# Study guide: a minibinder against a polyketide cyclase

Target, a polyketide cyclase from Alphaproteobacteria: MRQVKTSINIGCSPGDIWRVLMDFPAYADWNPYIEQIVGVPAPGHKLRVTFTLPNGKRKIVRPRVSKLDIRRELRWYSSGFLPGMLRSEYVIRIVSRGAMGSTFYQDQIFSGLMLPLMAGGLLANAQGGLEAMNEALKRRCEDGPEMIEAPYPEALAQPA
Starting binder, an 87-residue minibinder: MNLDDYTEEELYELVEEEFNVALKEYGISKKKFKEMLKILYKELKKLYDKLYKKIKKGEDISREEYDLFYKIKIFIQAIEKYFKEKQ

Modelled complex:
Amino acid sequence: MRQVKTSINIGCSPGDIWRVLMDFPAYADWNPYIEQIVGVPAPGHKLRVTFTLPNGKRKIVRPRVSKLDIRRELRWYSSGFLPGMLRSEYVIRIVSRGAMGSTFYQDQIFSGLMLPLMAGGLLANAQGGLEAMNEALKRRCEDGPEMIEAPYPEALAQPA
Amino acid sequence: MNLDDYTEEELYELVEEEFNVALKEYGISKKKFKEMLKILYKELKKLYDKLYKKIKKGEDISREEYDLFYKIKIFIQAIEKYFKEKQ
């Protein structure tokens, strides 16, 4: 088993951070690592998650949610086509620091038979992606959402 | 994954996409990737043969065990196809 563990202090309440994290439709506006999340973040449900890799390419995974503790923790896991080959677990946690705000923890955990052969690229990619997301989340939470007096966005003017 | 939702061709395509992602994301050379697939093929073949013997003996097999057996079969065949087409 190999893991990348990150944390960042954010000057916002757990509730404020959670609101940003659960606003899946807005991810493309701020998140350099996770472009999109589609689905219900409830235990046992599958999501469709689109990552943006460092080279600009996209990776789509369909993880299953293993834990949801509102304003505290969201956890999911995914496997490739064969279970036991490579398993990835994604964990976010928010711990209150009272009046000082919160600490946001973000971890990726890798396991499986293919791990010794792939770990270098997996860990480096996760380290860079998680750290970039941490900084972007901090900015989004502390500066607030970019609320601008813009014309109607093209996406809202186009039906699905 | 619910295997009933996919055709056999769709399952092959999912495995081939995994191969492409592994090469692109992890920066593994095609040579190292082929070496990895050869090792994996040998191990998956052992597991396939073990499960096949269990089925052939008429032992009760869970839905999960059968799904694993079928996925291993597809994965082995995808590896074989990869080596035929990339030669």
């Amino acid at each position: 088993m190999r893991q990348v563990k990150t944390s960042i202090n954010i000057g916002c309440s757990p509730g404020d951070i959670w609101r940003v994290l659960m606003d899946f439709p807005a991810y493309a506006d701020w998140n350099p690592y996770i472009e999109q999340i589609v689905g219900v973040p409830a235990p046992g449900h599958k999501l469709r998650v689109t990552f943006t890799l460092p080279n600009g390419k996209r990776k789509i995974v369909r993880p299953r949610v293993s834990k949801l503790d509102i304003r505290r923790e969201l956890r999911w896991y995914s496997s490739g086509f064969l279970p036991g080959m490579l398993r990835s677990e994604y964990v976010i946690r928010i711990v209150s620091r009272g009046a000082m705000g919160s600490t946001f923890y973000q971890d990726q955990i890798f396991s499986g038979l293919m791990l010794p052969l792939m770990a270098g690229g997996l860990l480096a990619n996760a380290q860079g992606g998680l750290e970039a997301m941490n900084e972007a989340l901090k900015r989004r939470c502390e500066d607030g959402p970019e609320m601008i007096e813009a014309p109607y966005p093209e996406a809202l003017a186009q039906p699905a | 994954m619910n295997l009933d939702d996919y055709t056999e061709e769709e399952l092959y395509e999912l495995v081939e996409e995994e191969f492409n992602v592994a090469l692109k994301e992890y920066g593994i050379s095609k040579k190292k990737f082929k070496e990895m697939l050869k090792i994996l093929y040998k191990e998956l073949k052992k597991l396939y043969d073990k499960l096949y013997k269990k089925i052939k003996k008429g032992e009760d097999i869970s839905r999960e065990e059968y799904d694993l057996f079928y996925k291993i079969k597809i994965f082995i065949q995808a590896i074989e196809k990869y080596f035929k087409e990339k030669q």

All structures and binding effects described here are computed predictions; none has been measured in a laboratory. Edits are always in the binder, and each is written as the old residue, its position, then the new residue. Each step edits the best design so far.

The site centers on the target's F81, in a loop that also holds G80, L82, P83 and M85. In the starting model, the binder's M1, L11, V15, E18, K71, I74 and F75 all lie against F81, and E18 also hydrogen-bonds to its backbone. A strand region offers L53, K57 and K59: the binder's E25 forms a salt bridge with K59, while its K24 sits near the like-charged K57. On the remaining side, the binder's Y26, M36 and L40 meet the target's greasy M114, L117, M118 and L122. L44 covers L82, and L68 covers P83.

1. On helix 3, step 1 makes two edits, K71R and F75Y. What do they do together?
Prediction: the pair is advantageous, and it becomes the best design so far. K71 only lay against the target's F81; R71 keeps that contact and adds a hydrogen bond to F81's backbone. Y75 still covers F81 and L82, as F75 did. The added bond may help, but the edits were not tested apart.

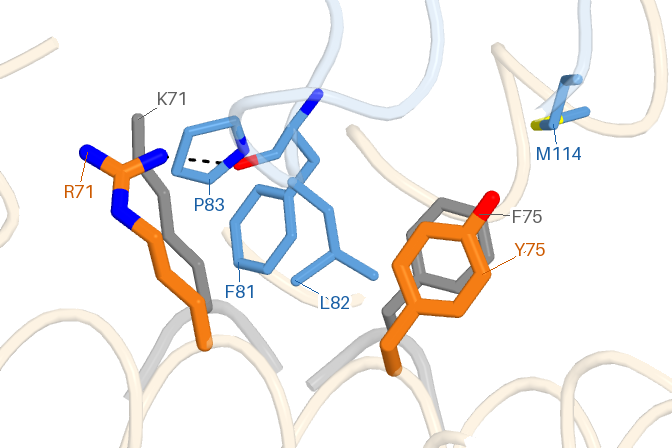
K71R and F75Y near the target's F81, L82, P83 and M114, with old side chains gray, new ones orange and target residues blue. In every panel, a dashed line is a polar contact in that particular model; the text follows the consensus of the predictions, so the two can differ.

2. Step 2 makes a single edit on helix 1, E25V. What happens to binding?
Prediction: computed binding goes up by a large margin, and V25 is carried forward. E25 touched the target's L53 and K59; V25 instead rests on K57, and its own backbone hydrogen-bonds to N55. Nearby, the binder's A22 gains M118 and Y26 gains L53, while L68 loses P83 and Y75 loses F81. Giving up a negative charge beside lysines looks costly, so the gain probably comes from V's nonpolar character.

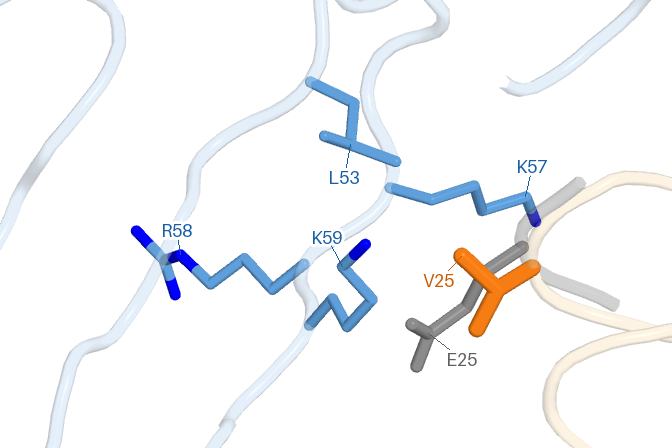
E25V beside the target's L53, K57, R58 and K59.

3. Step 3 joins V21Q on helix 1 with M36L on helix 2. Is the pair an improvement?
Prediction: no, it is damaging, and the best design so far stands. Q21 only grazes the target's K59 and I60, much as V21 grazed K59, and L36 meets the same M114 and L117 as M36. The binder's L68 regains P83 and Y75 regains F81, but Y26 loses L53. These contacts do not clearly explain the drop.

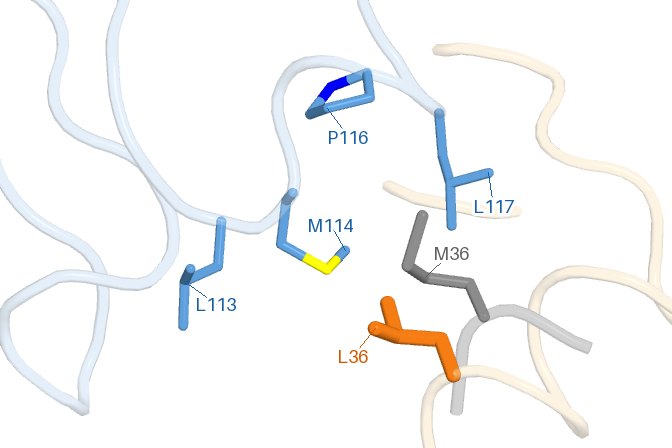
M36L beside the target's L113, M114, P116 and L117.

4. Step 4 pairs L11V on helix 1 with K32Y on helix 2. How does the design fare?
Prediction: the pair is expected to diminish binding, so neither edit is kept. V11 still reaches the target's F81, but Y32 loses K32's slight touch on L117. Elsewhere the binder's M1 lets go of F81 and A22 of M118, although Y75 gains F81. V is smaller than L, which may loosen the cover over F81, but the step cannot separate the two edits.

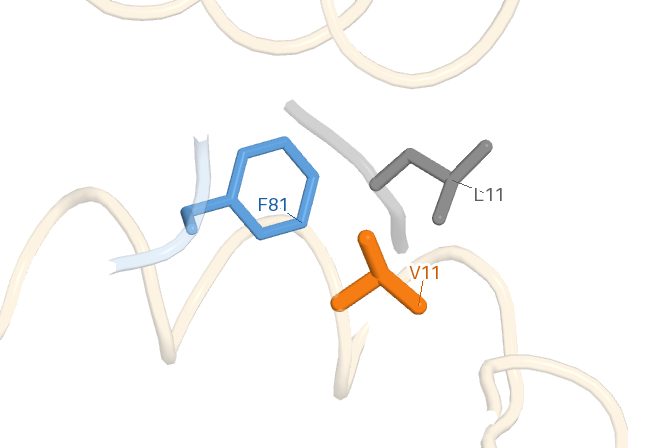
L11V beside the target's F81.

5. Step 5 makes A22P on helix 1 and I28V in the loop that follows. What is the effect?
Prediction: the pair is severely damaging and is set aside. The binder shifts on the target. P22 leaves M118 for L53, and V28 keeps M118 but loses L117. V21, V25 and K32 pick up M118, P54 and L117 respectively, yet M1, L11 and V15 all come away from F81. P fits poorly within a helix, which may contribute to the shift.

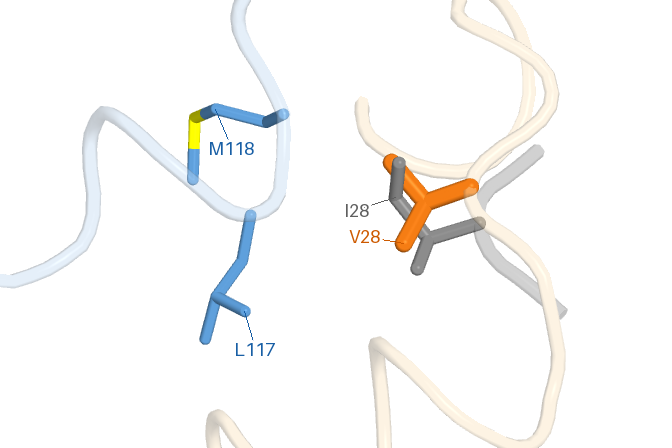
I28V beside the target's L117 and M118.

6. Step 6 places two large aromatics on helix 1, V15Y and K24W. Are they accepted?
Prediction: computed binding goes down sharply, and the earlier residues stay. V15 lay against the target's F81, and K24 came only lightly near K57. The model cannot place the edited binder dependably, so there are no new contacts to interpret. Added bulk is one possible cause, with the share of each edit unknown.

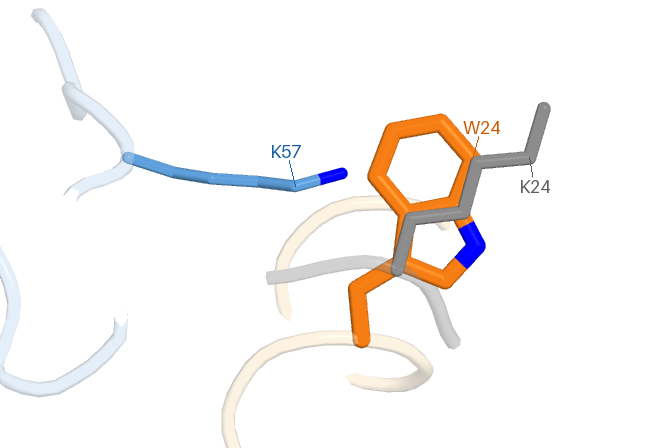
K24W beside the target's K57.

7. Step 7 combines L11F on helix 1 with Y75H on helix 3. What follows?
Prediction: the combination is strongly damaging, leaving the best design so far unchanged. Before the edits, L11 covered the target's F81 and Y75 covered L82. Afterwards no trustworthy placement emerges. H is more polar than Y, which may suit greasy L82 less well, but F11 could equally be at fault.

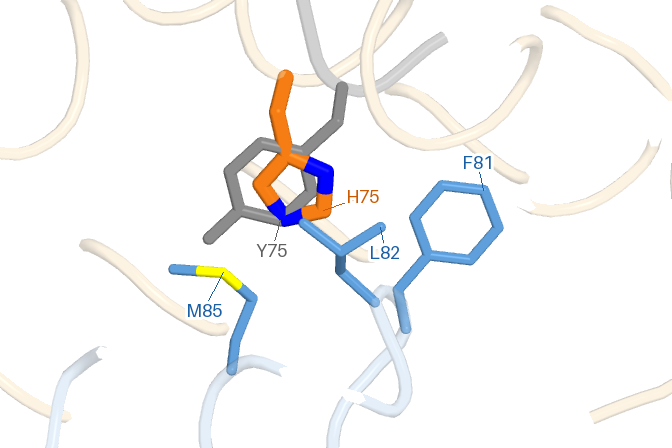
Y75H beside the target's F81, L82 and M85.

8. Step 8 tries V25D on helix 1 together with I28Y in the loop. Does the design hold up?
Prediction: it does not; the pair is expected to diminish binding greatly. V25 had its backbone bond to the target's N55 and its contact with K57, while I28 sat on L117 and M118. The edited design has no reliable modelled position. D's charge should attract K57, so charge alone is a poor explanation; losing nonpolar surface at one or both positions is more plausible.

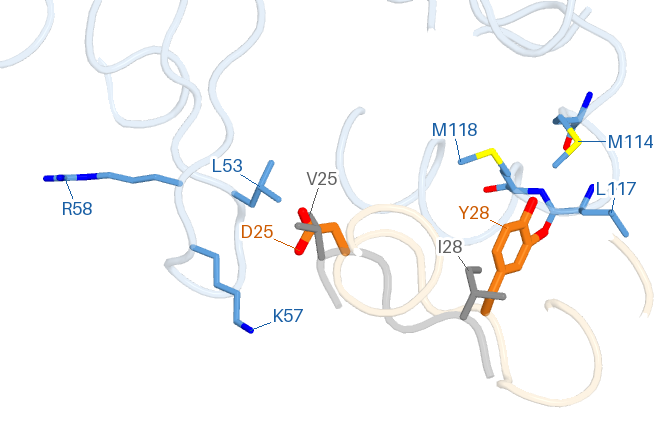
V25D and I28Y beside the target's L53, K57, R58, M114, L117 and M118.

9. Step 9 combines V25A on helix 1 with Y75K on helix 3. What becomes of binding?
Prediction: it falls heavily, and V25 and Y75 remain. The binder moves, and A25 has no lasting contact, losing both N55 and K57. K75 gives up L82 but hydrogen-bonds to F81's backbone and touches F81 and P83. V15 and E18 both gain L82, M1 and E18 come off F81, and A22 trades M118 for M114. A is smaller than V, which may leave position 25 short of contact; the new bond at K75 does not rescue the design.

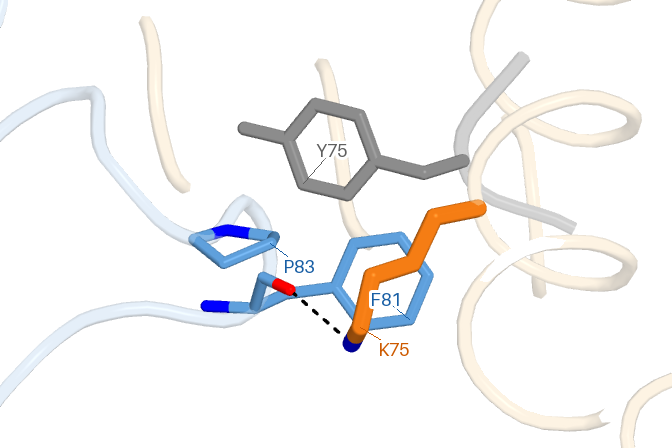
Y75K beside the target's F81 and P83, with the old binder laid onto the new pose.

10. Step 10 makes E18N on helix 1 and L68Y on helix 3. Which way does binding go?
Prediction: far down, so both edits are dropped. E18 lay along the target's G80 and F81 and hydrogen-bonded to F81's backbone, while L68 made only faint contact with L82 and P83. The new model is too uncertain to read. N is shorter than E and may not reach as well, though L68Y could also contribute.

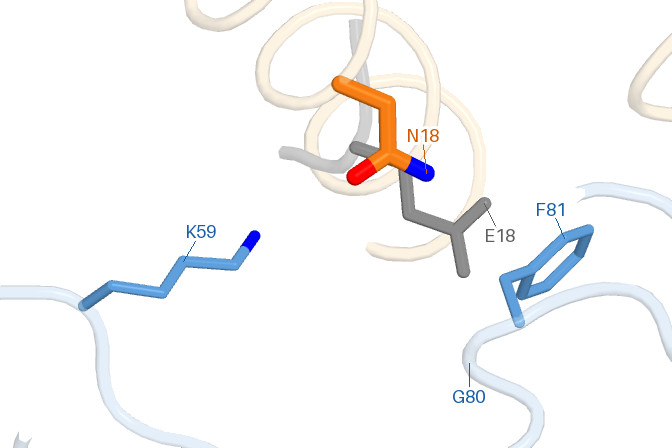
E18N beside the target's K59, G80 and F81.

11. Step 11 pairs F33Y on helix 2 with I74T on helix 3. Is this polar pair tolerated?
Prediction: it is badly damaging, and the best design so far keeps F33 and I74. The binder takes up a different pose. F33 had brushed the target's M114 and L117; Y33 now sits on L113. I74 had covered F81, whereas T74 finds no steady partner. T is smaller and more polar than I, a likely handicap beside F81, but the pair leaves the blame shared.

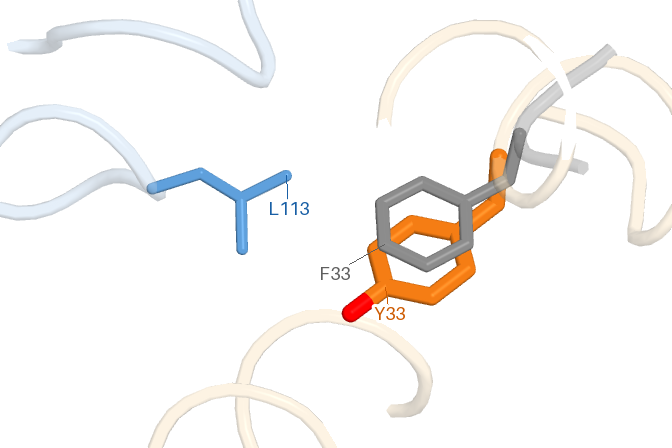
F33Y beside the target's L113, with the old binder laid onto the new pose.

12. Step 12 changes charge at two places, A22K on helix 1 and R71E on helix 3. What is the result?
Prediction: a large loss of binding, so A22 and R71 stay. A22 rested on the target's M118, and R71 both covered F81 and hydrogen-bonded to its backbone. No confident arrangement replaces them. A long charged chain is a doubtful match for greasy M118, but the reversed charge at 71 may matter as much.

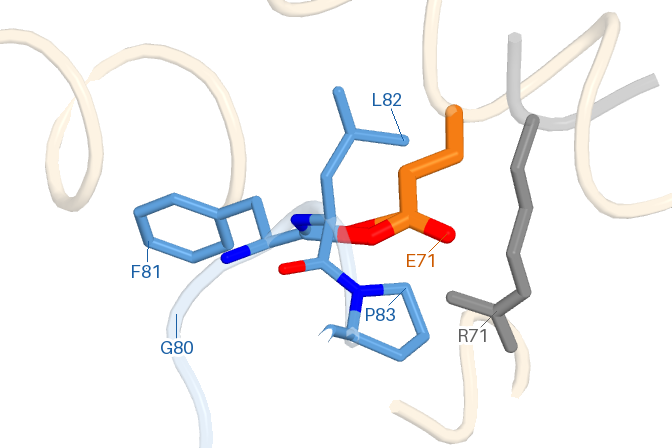
R71E beside the target's G80, F81, L82 and P83.

13. Step 13 swaps two nonpolar residues for polar ones, L11Q on helix 1 and M36R on helix 2. Does that help?
Prediction: yes, the pair is advantageous and becomes the best design so far. Q11 stays against the target's F81. R36 gives up M114, keeps L117, adds P116 and hydrogen-bonds to L113's backbone. The binder's F33 gains L117 and I72 gains L82, while E18 no longer lies against G80 and F81, though it keeps its hydrogen bond to F81's backbone. R36's new bond is a plausible source of the gain, but L11Q was not separated from it.

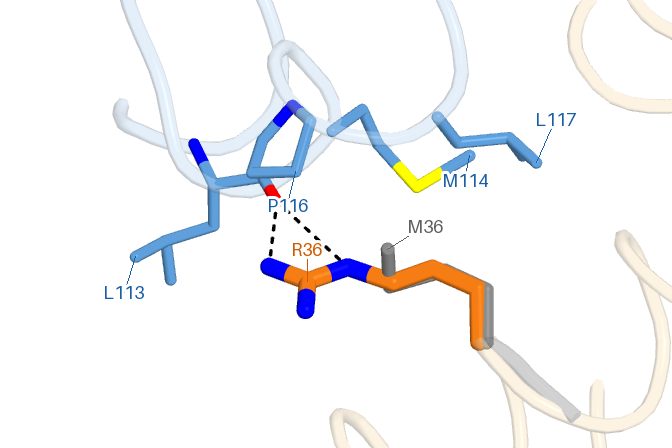
M36R beside the target's L113, M114, P116 and L117.

14. Step 14 makes one edit on helix 2, K32R. Does it matter?
Prediction: it is tolerated, with computed binding about level, so K32 is retained. K32 only skimmed the target's L117, and R32 settles against it more fully. Both side chains are long and positively charged, which may be why so little changes.

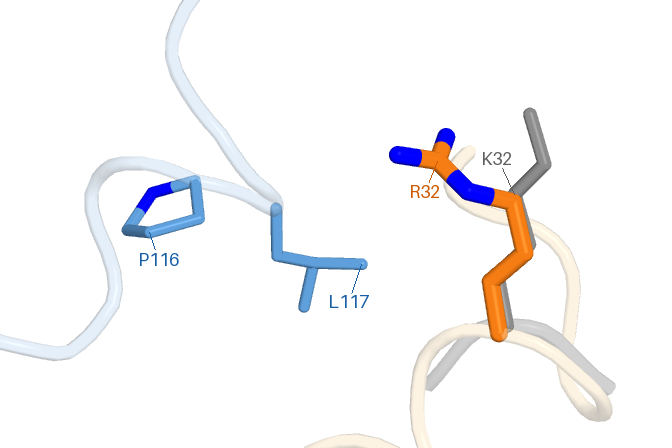
K32R beside the target's P116 and L117.

15. Step 15 makes V15F alone on helix 1. Can this position take the larger side chain?
Prediction: the edit is severely damaging, and V15 stays. V15 lies against the target's F81, whereas the model finds no dependable place for the binder with F15. Being a single edit, this points to F itself, probably because it is too bulky here.

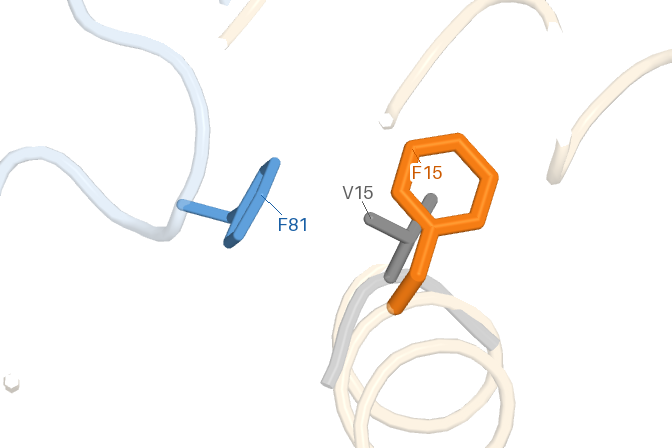
V15F beside the target's F81, with the variant laid onto the earlier design's pose.

16. Step 16 reverses a charge on helix 3 with R63D. What changes?
Prediction: essentially nothing; binding is computed as level, and R63 is kept. Neither R63 nor D63 has a steady contact with the target, which fits the flat result.

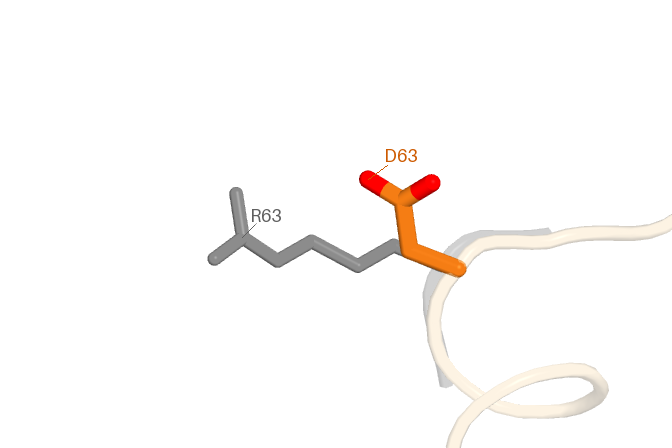
R63D, with no target residue close enough to be drawn.

The best design overall is the one from step 13, carrying L11Q, E25V, M36R, K71R and F75Y. It is predicted to bind far better than the starting design.

Final binder: MNLDDYTEEEQYELVEEEFNVALKVYGISKKKFKERLKILYKELKKLYDKLYKKIKKGEDISREEYDLFYRIKIYIQAIEKYFKEKQ

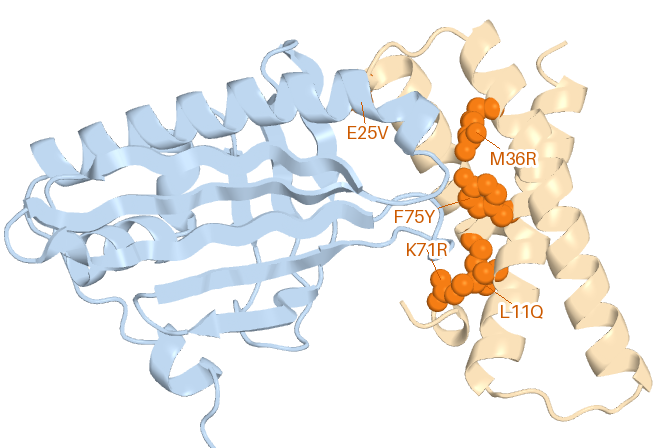
The whole final complex, with the target pale blue, the binder pale orange and the side chains that differ from the start as orange spheres.

What does this target want from a binder? The predictions favor a close cover over the target's F81, built from M1, L3, Q11, L14, V15, E18, R71 and I74. Position 15 calls for a compact nonpolar residue: F alone is predicted to be damaging, and Y fails in a pair. E18 and R71 each hydrogen-bond to F81's backbone, and keeping both is favored, though N18 and E71 were tested only alongside other edits. At 11, Q is in the best design, while V and F appear in losing pairs, so its own value is unsettled.

Position 25 gives the clearest gain: V is predicted to be much better than E, while D and A fall in losing pairs. Small A22 and nonpolar I28 suit the target's M118, and P or K at 22 is best avoided, though each was tried only in a pair. Y26, never edited, spans L53, K59, M118, G121, L122 and N125, so keeping it is sensible. At 36, a long polar R that can reach L113's backbone looks promising, though it arrived together with Q11, while L40 and L44 supply nonpolar cover for M85, L113, M114 and L82. At 75, aromatic Y is favored over H or K, again with the doubt that paired edits bring. Positions 32 and 63 matter little for the single edits tried, so effort is better spent elsewhere.